# Designing a nanobody against a PemK/MazF family toxin

Our target was a bacterial PemK/MazF family toxin from a type II toxin-antitoxin system.

Target sequence: MSTLRAGDIVTIDFPGVKGIKRRPAIVVSSSTYHRHRPDVIVGIVTSQIQQATAPTDHLLKDWAEEGLHRPSAFRTFLATLPATVAIPIGHCSERDWQGIVGCLKKAIAGSGKADV

Starting nanobody, numbered sequentially along the chain: EVQLVESGGGLVQAGGSLRLSCAASGFAFGFLAEYWYRQAPGKQRVVVASIMFGILTEYSNSVKGRFTISRDNAKNTVYLQMNSLKPEDTAVYYCARLSFKRRKSYFHWGQGTQVTVSS

In silico complex, binder last:
Amino acid sequence: MSTLRAGDIVTIDFPGVKGIKRRPAIVVSSSTYHRHRPDVIVGIVTSQIQQATAPTDHLLKDWAEEGLHRPSAFRTFLATLPATVAIPIGHCSERDWQGIVGCLKKAIAGSGKADV
Amino acid sequence: EVQLVESGGGLVQAGGSLRLSCAASGFAFGFLAEYWYRQAPGKQRVVVASIMFGILTEYSNSVKGRFTISRDNAKNTVYLQMNSLKPEDTAVYYCARLSFKRRKSYFHWGQGTQVTVSS
């Protein structure tokens, strides 16, 4: 079984109302996290890019090389899940990863006085 | 241990509204997906609404446009707003939250709340 890394693009299968829904996500947790826990932290990926306009959203510049089938954005909607349910399909380019890191810093490490 | 408790059921006339709540207690943190199911007398339990990542909603055709699922993270509570209720909506309503264990998914279920819609 492959070891997931930060920047990996994965899919997760969820039970949906109309059958199984396959959703892309991006691993944002580090190797330090993975060495001490059996889970990964992921952020949601959406193809509804016109709705991904927040300062904490990142429009993926290299989505096709990264293994996605249509223009997509990272949104800083984070979830923790077992590593075994996340199936790798690709990996972020360096410039997209830097954009995602920027989103995470804005969402998590804010001053407490500014919006997102 | 996660415990799910539904509330808000009852008797309502057709055309009316109810709001169901599903509160989680214990160390209930960050479920990836939450669901409302219903079970009418003599029938199998079926899903009517889901919410993934707290924002991605889906509805069965029978309730779409009338029911709304939502989540309040601060209260660790999932809601089902039911409008324009019909007698065929009569059922025991269950909330469910998805957990993953190793390579399998499984649901935590609430005990259910009765909704009865009279004509």
């Amino acid at each position: 079984m492959s070891t997931l890394r930060a920047g990996d693009i994965v899919t997760i299968d969820f039970p949906g109302v109309k059958g199984i829904k396959r959703r892309p996500a991006i691993v944002v947790s580090s190797s330090t996290y993975h060495r001490h826990r059996p889970d990964v932290i992921v952020g949601i990926v959406t193809s509804q890019i016109q709705q991904a306009t927040a300062p904490t959203d990142h429009l993926l510049k290299d989505w096709a090389e990264e293994g996605l089938h249509r223009p997509s954005a990272f949104r800083t909607f984070l979830a923790t899940l077992p590593a075994t349910v996340a199936i790798p399909i690709g990996h972020c380019s360096e410039r997209d990863w830097q954009g995602i890191v920027g989103c995470l810093k804005k969402a998590i490490a804010g001053s407490g006085k500014a919006d997102v | 241990e996660v415990q799910l408790v539904e509330s808000g059921g009852g008797l309502v006339q057709a055309g009316g509204s109810l709001r169901l709540s599903c509160a989680a207690s214990g160390f209930a943190f960050g479920f990836l997906a939450e669901y409302w199911y219903r079970q009418a007398p003599g029938k199998q339990r079926v899903v009517v609404a889901s919410i993934m990542f707290g924002i991605l909603t889906e509805y069965s055709n029978s309730v779409k446009g009338r029911f709304t699922i939502s989540r309040d993270n601060a209260k660790n509570t999932v809601y089902l707003q039911m409008n324009s209720l019909k007698p065929e909506d009569t059922a025991v309503y269950y909330c469910a939250r998805l957990s993953f264990k190793r390579r399998k998914s499984y649901f935590h279920w609430g005990q259910g709340t009765q909704v009865t819609v009279s004509s």

Every structure and outcome here was computed, with no experiment behind it.

## Variant 1

We began by swapping the nanobody's leucine 98 to phenylalanine. The predicted verdict was neutral. Both side chains, in CDR3, rested against the target's Phe14 and Pro15, so the larger ring found no new partner. The starting design remained our parent sequence, the best so far.

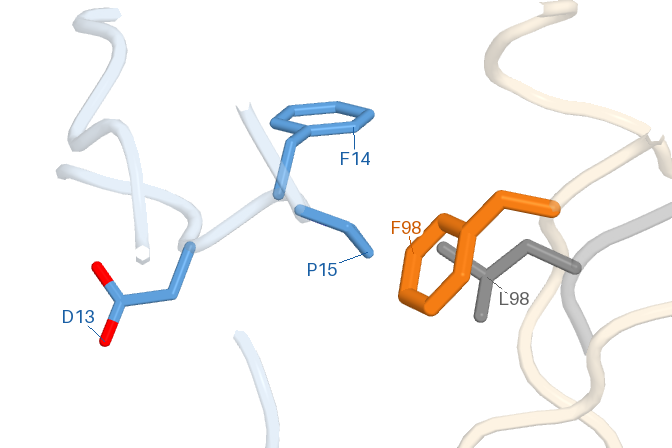
Leucine 98 to phenylalanine, with the old side chain gray, the new one orange, and target Asp13, Phe14 and Pro15 blue. In every panel, a dashed line is a polar contact in that particular model; a bond that most other predictions lack is treated as absent in the text.

## Variant 2

The next swap was phenylalanine 100 to valine, and it was predicted to destabilize binding severely. This CDR3 ring had covered the target's Pro82 and Val85; with valine, the nanobody could not be placed reliably. Valine was probably too short to span that nonpolar patch, and we kept phenylalanine.

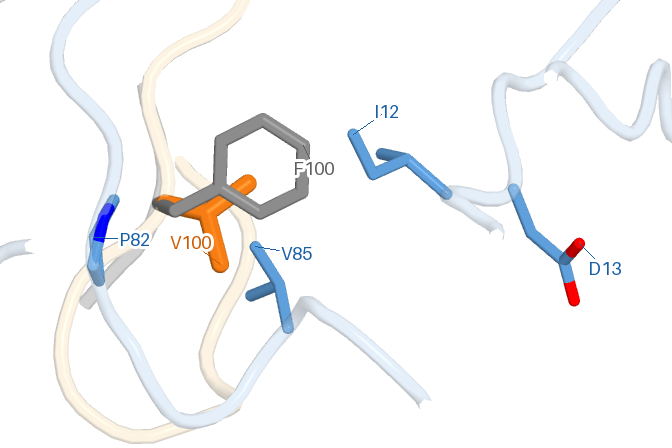
Phenylalanine 100 to valine, near target Ile12, Pro82 and Val85.

## Variant 3

Let's talk about leucine 98 to valine. It hurt predicted binding and was dropped. Leucine had reached the target's Phe14 and Pro15, and a side chain one carbon smaller may have fallen short, though the modelled complex was too uncertain to show that.

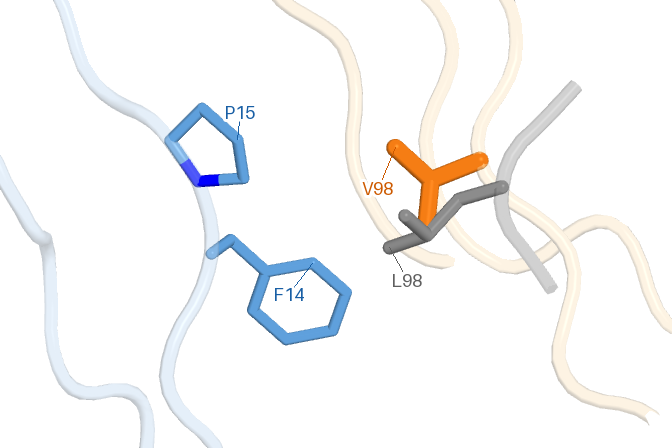
Leucine 98 to valine, beside target Phe14 and Pro15.

## Variant 4

We tried phenylalanine 100 to aspartate. The verdict was a large predicted loss. No dependable binding arrangement emerged, plausibly because a charged group that prefers water had replaced the ring against the target's Pro82 and Val85. The parent sequence stayed.

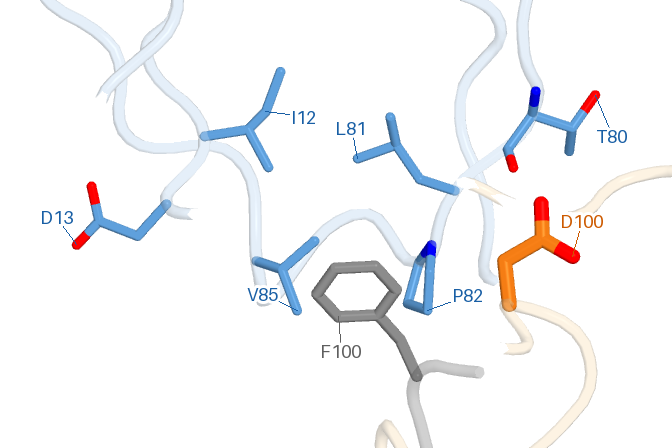
Phenylalanine 100 to aspartate, overlaid on the earlier design's pose, near target Ile12, Pro82 and Val85.

## Variant 5

This variant paired tyrosine 35 to histidine with phenylalanine 53 to leucine. It was computed to destabilize binding greatly, and we discarded it. Tyr35, in CDR1, had leaned on the target's Pro15 and hydrogen-bonded to its backbone, while Phe53, in CDR2, had met the target's Phe14, Ile44 and Ala79. Shrinking both may have removed too much nonpolar surface, but the new structure was unreliable and neither swap was tested alone.

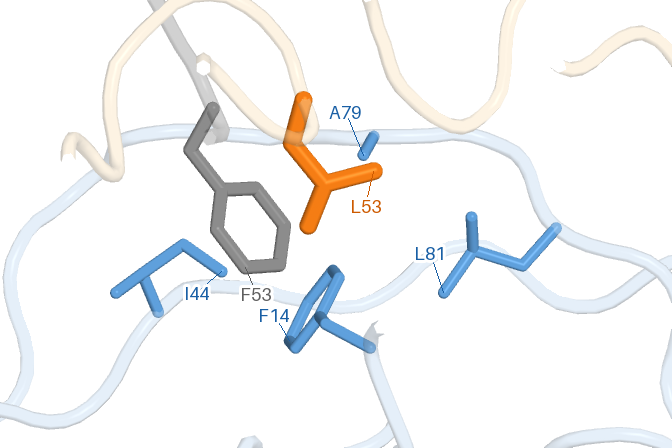
Phenylalanine 53 to leucine, among target Phe14, Ile44, Ala79 and Leu81.

## Variant 6

Now consider tyrosine 35 to arginine. It badly hurt predicted binding, so tyrosine stayed. A ring lying against the target's Pro15 gave way to a flexible, charged chain, probably a poor partner for proline. The prediction settled on no trustworthy complex.

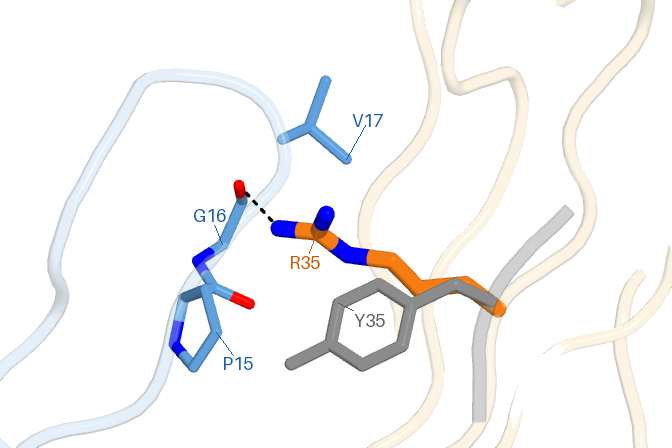
Tyrosine 35 to arginine, near target Pro15, Gly16 and Val17.

## Variant 7

We tried lysine 101 to serine with arginine 102 to glycine. The predicted verdict was neutral, and the parent sequence stood. In CDR3, position 101 had no consistent partner before or after. Arg102 had made a backbone hydrogen bond to the target's Thr84, which glycine only brushed. Apparently neither long, positive side chain was essential.

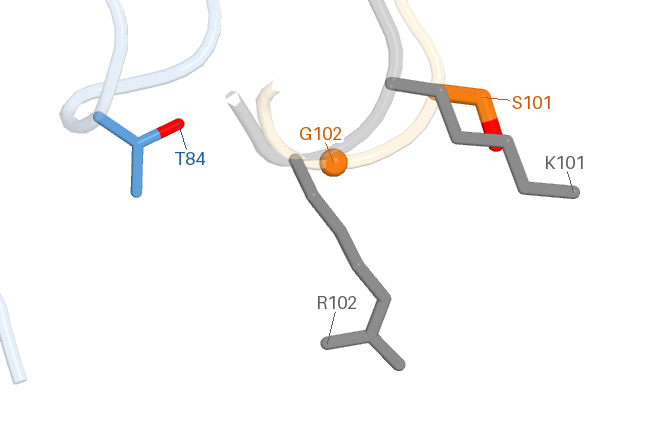
Lysine 101 to serine and arginine 102 to glycine, with target Thr84.

## Variant 8

Here the swaps were methionine 52 to aspartate and phenylalanine 53 to tryptophan. Together they were predicted to stabilize binding, giving us a new parent sequence.

Methionine had lain against the target's Phe14 and Lys21. Aspartate kept the Phe14 contact and formed salt bridges with the target's Lys21 and Arg23. Next door, tryptophan retained the target's Phe14, Ile44 and Ala79 and added Ile12 and Leu81. So CDR2 now offered a negative charge to a positive patch and a broader ring to a nonpolar one. Either could have contributed to the gain.

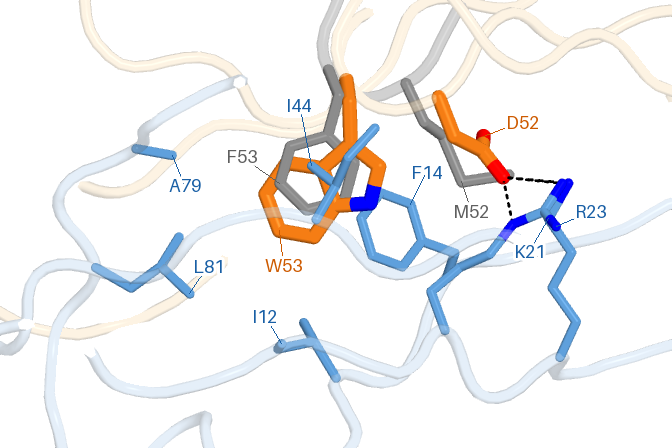
Methionine 52 to aspartate and phenylalanine 53 to tryptophan, with target Ile12, Phe14, Lys21, Arg23 and Ile44.

## Variant 9

Let's turn to aspartate 52 to arginine, leucine 56 to tyrosine and serine 105 to arginine. They sharply weakened predicted binding and were dropped. Leu56 had touched the target's Arg23, and Ser105 had grazed its Val85. Reversing the charge that faced the target's Lys21 and Arg23 was the natural suspect, but with three swaps and no credible structure, that remained an inference.

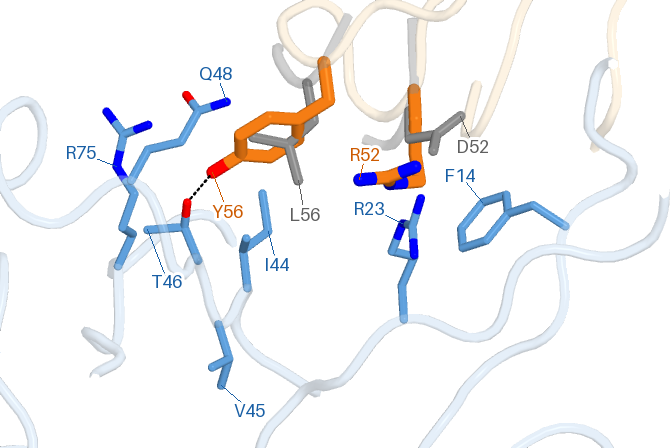
Aspartate 52 to arginine and leucine 56 to tyrosine, near target Phe14, Arg23 and Thr46.

## Variant 10

We tried leucine 98 to phenylalanine again. The verdict was a predicted gain, and we carried it forward. In this parent sequence, leucine touched only the target's Phe14, whereas phenylalanine reached Pro15 too. The nanobody's Phe100 also picked up the target's Ile12, although a few contacts elsewhere disappeared.

Remember that this same swap had been neutral earlier. Perhaps the altered CDR2 had shifted the fit, leaving room that a ring could usefully fill.

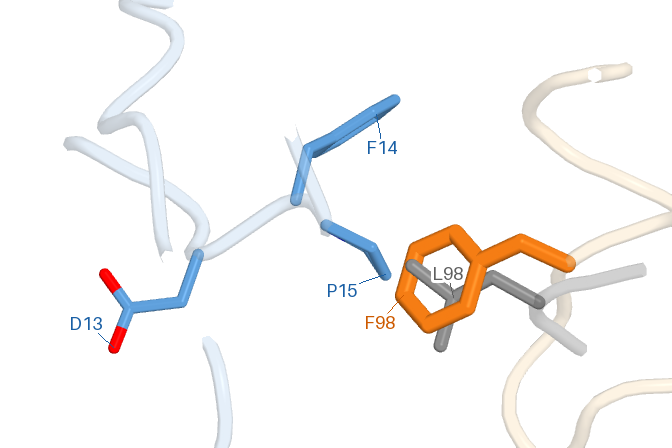
Leucine 98 to phenylalanine, beside target Asp13, Phe14 and Pro15.

## Variant 11

The next swap, phenylalanine 100 to tyrosine, was neutral for predicted binding. Tyrosine preserved the contacts with the target's Ile12, Pro82 and Val85 and added a hydrogen bond to the backbone of its Asp13. That bond may only have repaid the cost of taking a hydroxyl out of water. We kept phenylalanine.

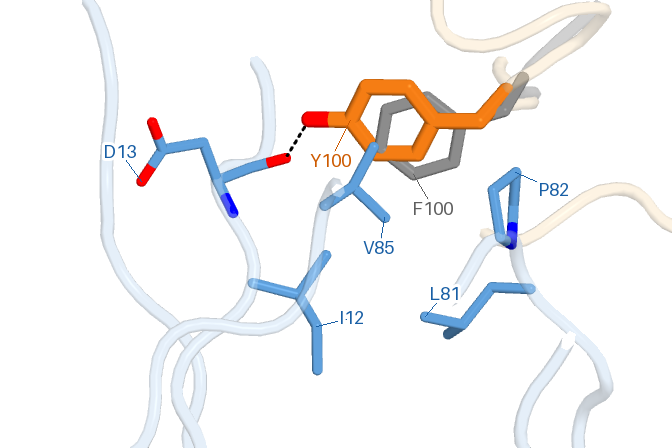
Phenylalanine 100 to tyrosine, with target Ile12, Asp13, Pro82 and Val85.

## Variant 12

Let's talk about tyrosine 35 to phenylalanine, tyrosine 59 to leucine and arginine 103 to glycine. They left predicted binding about the same and were not adopted. Phe35 still met the target's Pro15 without the hydrogen bond, suggesting that bond was dispensable. Position 59, in CDR2, lost a faint contact with the target's Val17. In CDR3, Arg103 had rested on the target's Pro38 and Pro82, while glycine merely skimmed the surface.

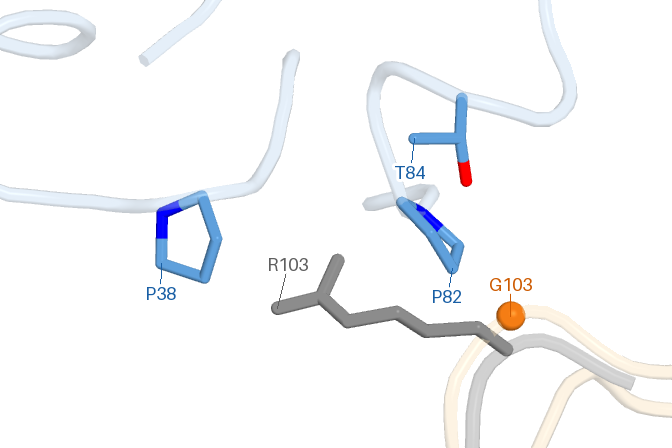
Arginine 103 to glycine, near target Pro38, Pro82 and Thr84.

## Variant 13

We tried phenylalanine 29 to serine, tyrosine 35 to isoleucine and arginine 103 to glycine. The verdict was a predicted gain, and this became the parent sequence.

Position 29, in CDR1, had no lasting target contact either way. Isoleucine kept nonpolar contact with the target's Pro15 but lost the hydrogen bond, and glycine again gave up arginine's packing. Elsewhere, the nanobody's Val47, Trp53 and Glu58 gained packing against the target's Gly16, Arg23 and Lys21, respectively. The interface may have settled more snugly, but we could not credit any single swap.

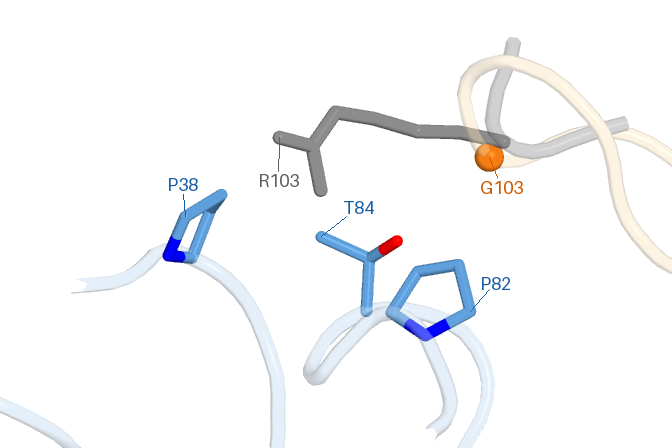
Arginine 103 to glycine, with target Pro38, Pro82 and Thr84.

## Variant 14

This variant changed leucine 56 to tryptophan, which was predicted to destabilize binding. Leucine, in CDR2, had touched the target's Arg23 and Thr46; tryptophan touched Thr46 and Gln48 instead. Meanwhile, the nanobody's Trp53 lost the target's Ile12 and Arg23, and neighboring Ile55 lost the target's Arg75. The extra bulk seemed to unsettle the loop, and leucine stayed.

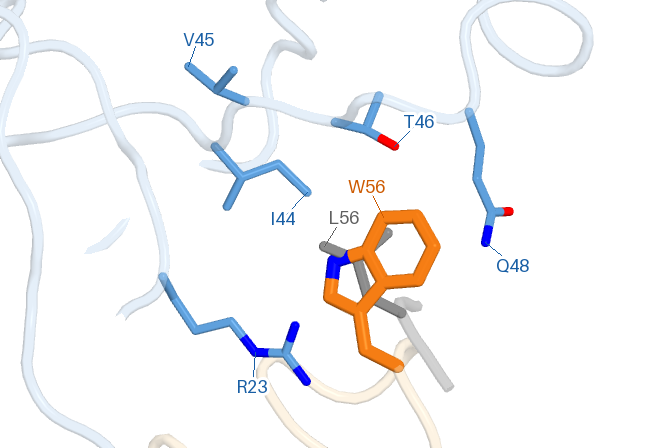
Leucine 56 to tryptophan, near target Arg23, Thr46 and Gln48.

## Variant 15

Now take tyrosine 59 to methionine with phenylalanine 98 to tyrosine. They hardly changed predicted binding, so the parent sequence held. Position 59 still only grazed the target's Val17. Tyr98 kept the target's Phe14 and Pro15 and gained Asp13, hydrogen-bonding to its backbone, but two nanobody residues lost partners: Trp53 the target's Arg23, and Ile55 its Arg75. Gains and losses may have cancelled.

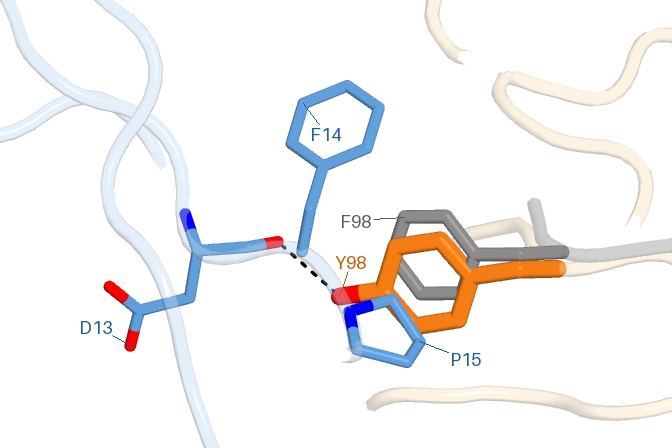
Phenylalanine 98 to tyrosine, beside target Asp13, Phe14 and Pro15.

## Variant 16

We tried tryptophan 53 to leucine, phenylalanine 98 to alanine and phenylalanine 100 to tyrosine. The verdict was a large predicted loss, and none was kept. Leu53 held only the target's Phe14 and Ile44, Ala98 had no stable contact, and Tyr100 left the target's Ile12 and Val85 for Thr80 and Leu81. Since Tyr100 had been tolerated earlier, removing the other two rings was the likelier cause.

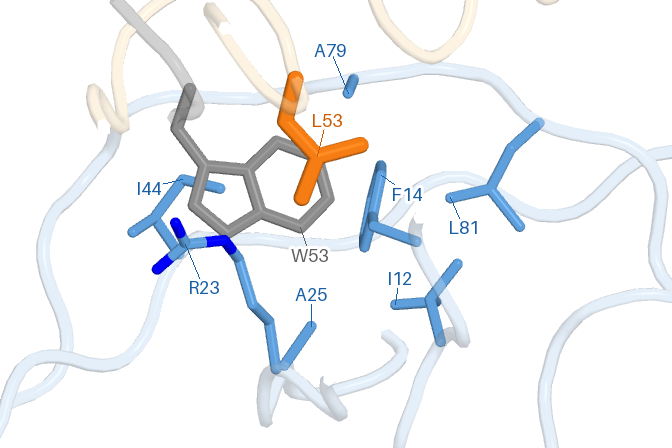
Tryptophan 53 to leucine, among target Ile12, Phe14, Arg23, Ile44 and Ala79.

## Variant 17

Here the swap was aspartate 52 to serine, and it was computed to destabilize binding. Serine still touched the target's Phe14 and Arg23, even hydrogen-bonding to the latter, but the salt bridges to Lys21 and Arg23 were gone. The nanobody's Ser50, Trp53 and Leu56 also lost contacts with that positive pair. This suggested that the charge itself mattered, and we kept aspartate.

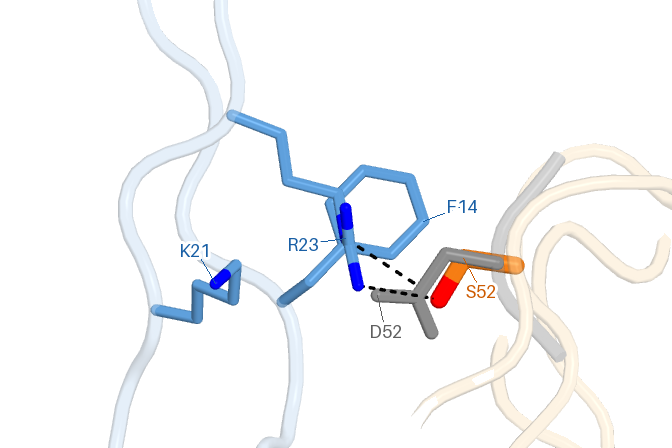
Aspartate 52 to serine, with target Phe14, Lys21 and Arg23.

## What the predictions favored

The best design was variant 13, whose predicted binding was far better than the start's. It carried phenylalanine 29 to serine, tyrosine 35 to isoleucine, methionine 52 to aspartate, phenylalanine 53 to tryptophan, leucine 98 to phenylalanine and arginine 103 to glycine.

Final sequence: EVQLVESGGGLVQAGGSLRLSCAASGFASGFLAEIWYRQAPGKQRVVVASIDWGILTEYSNSVKGRFTISRDNAKNTVYLQMNSLKPEDTAVYYCARFSFKRGKSYFHWGQGTQVTVSS

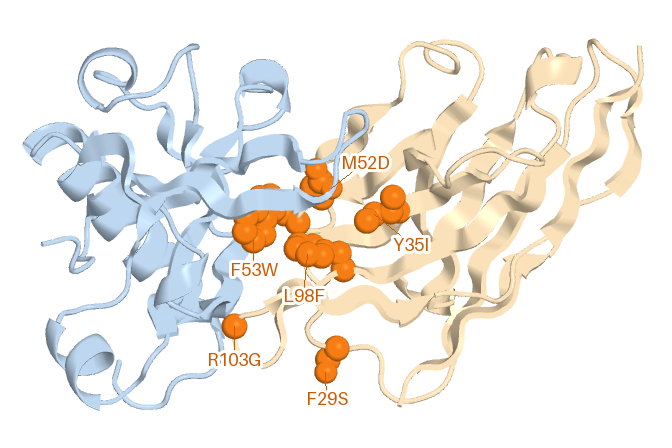
The final complex, with the target pale blue, the nanobody pale orange, and side chains that differ from the start as orange spheres.

So what did this target want? The predictions favored aromatic rings over its nonpolar surface: the nanobody's Trp53 across the target's Ile12, Phe14, Ile44 and Ala79, Phe98 on the target's Phe14 and Pro15, and Phe100 on its Ile12, Pro82 and Val85. Tyrosine was tolerated at 98 or 100, but its extra hydrogen bond brought no evident advantage.

They also favored negative charge opposite the target's Lys21 and Arg23, supplied by the nanobody's Asp52 alongside Glu58. Position 35 suited a side chain with ample nonpolar surface against the target's Pro15, and position 56 preferred leucine to tryptophan. Nanobody positions 29, 59 and 101 to 103 appeared forgiving.

Finally, the predictions argued against shrinking the side chains at 53, 98 and 100, putting arginine at 35 or aspartate at 100, and removing or reversing the negative charge at 52.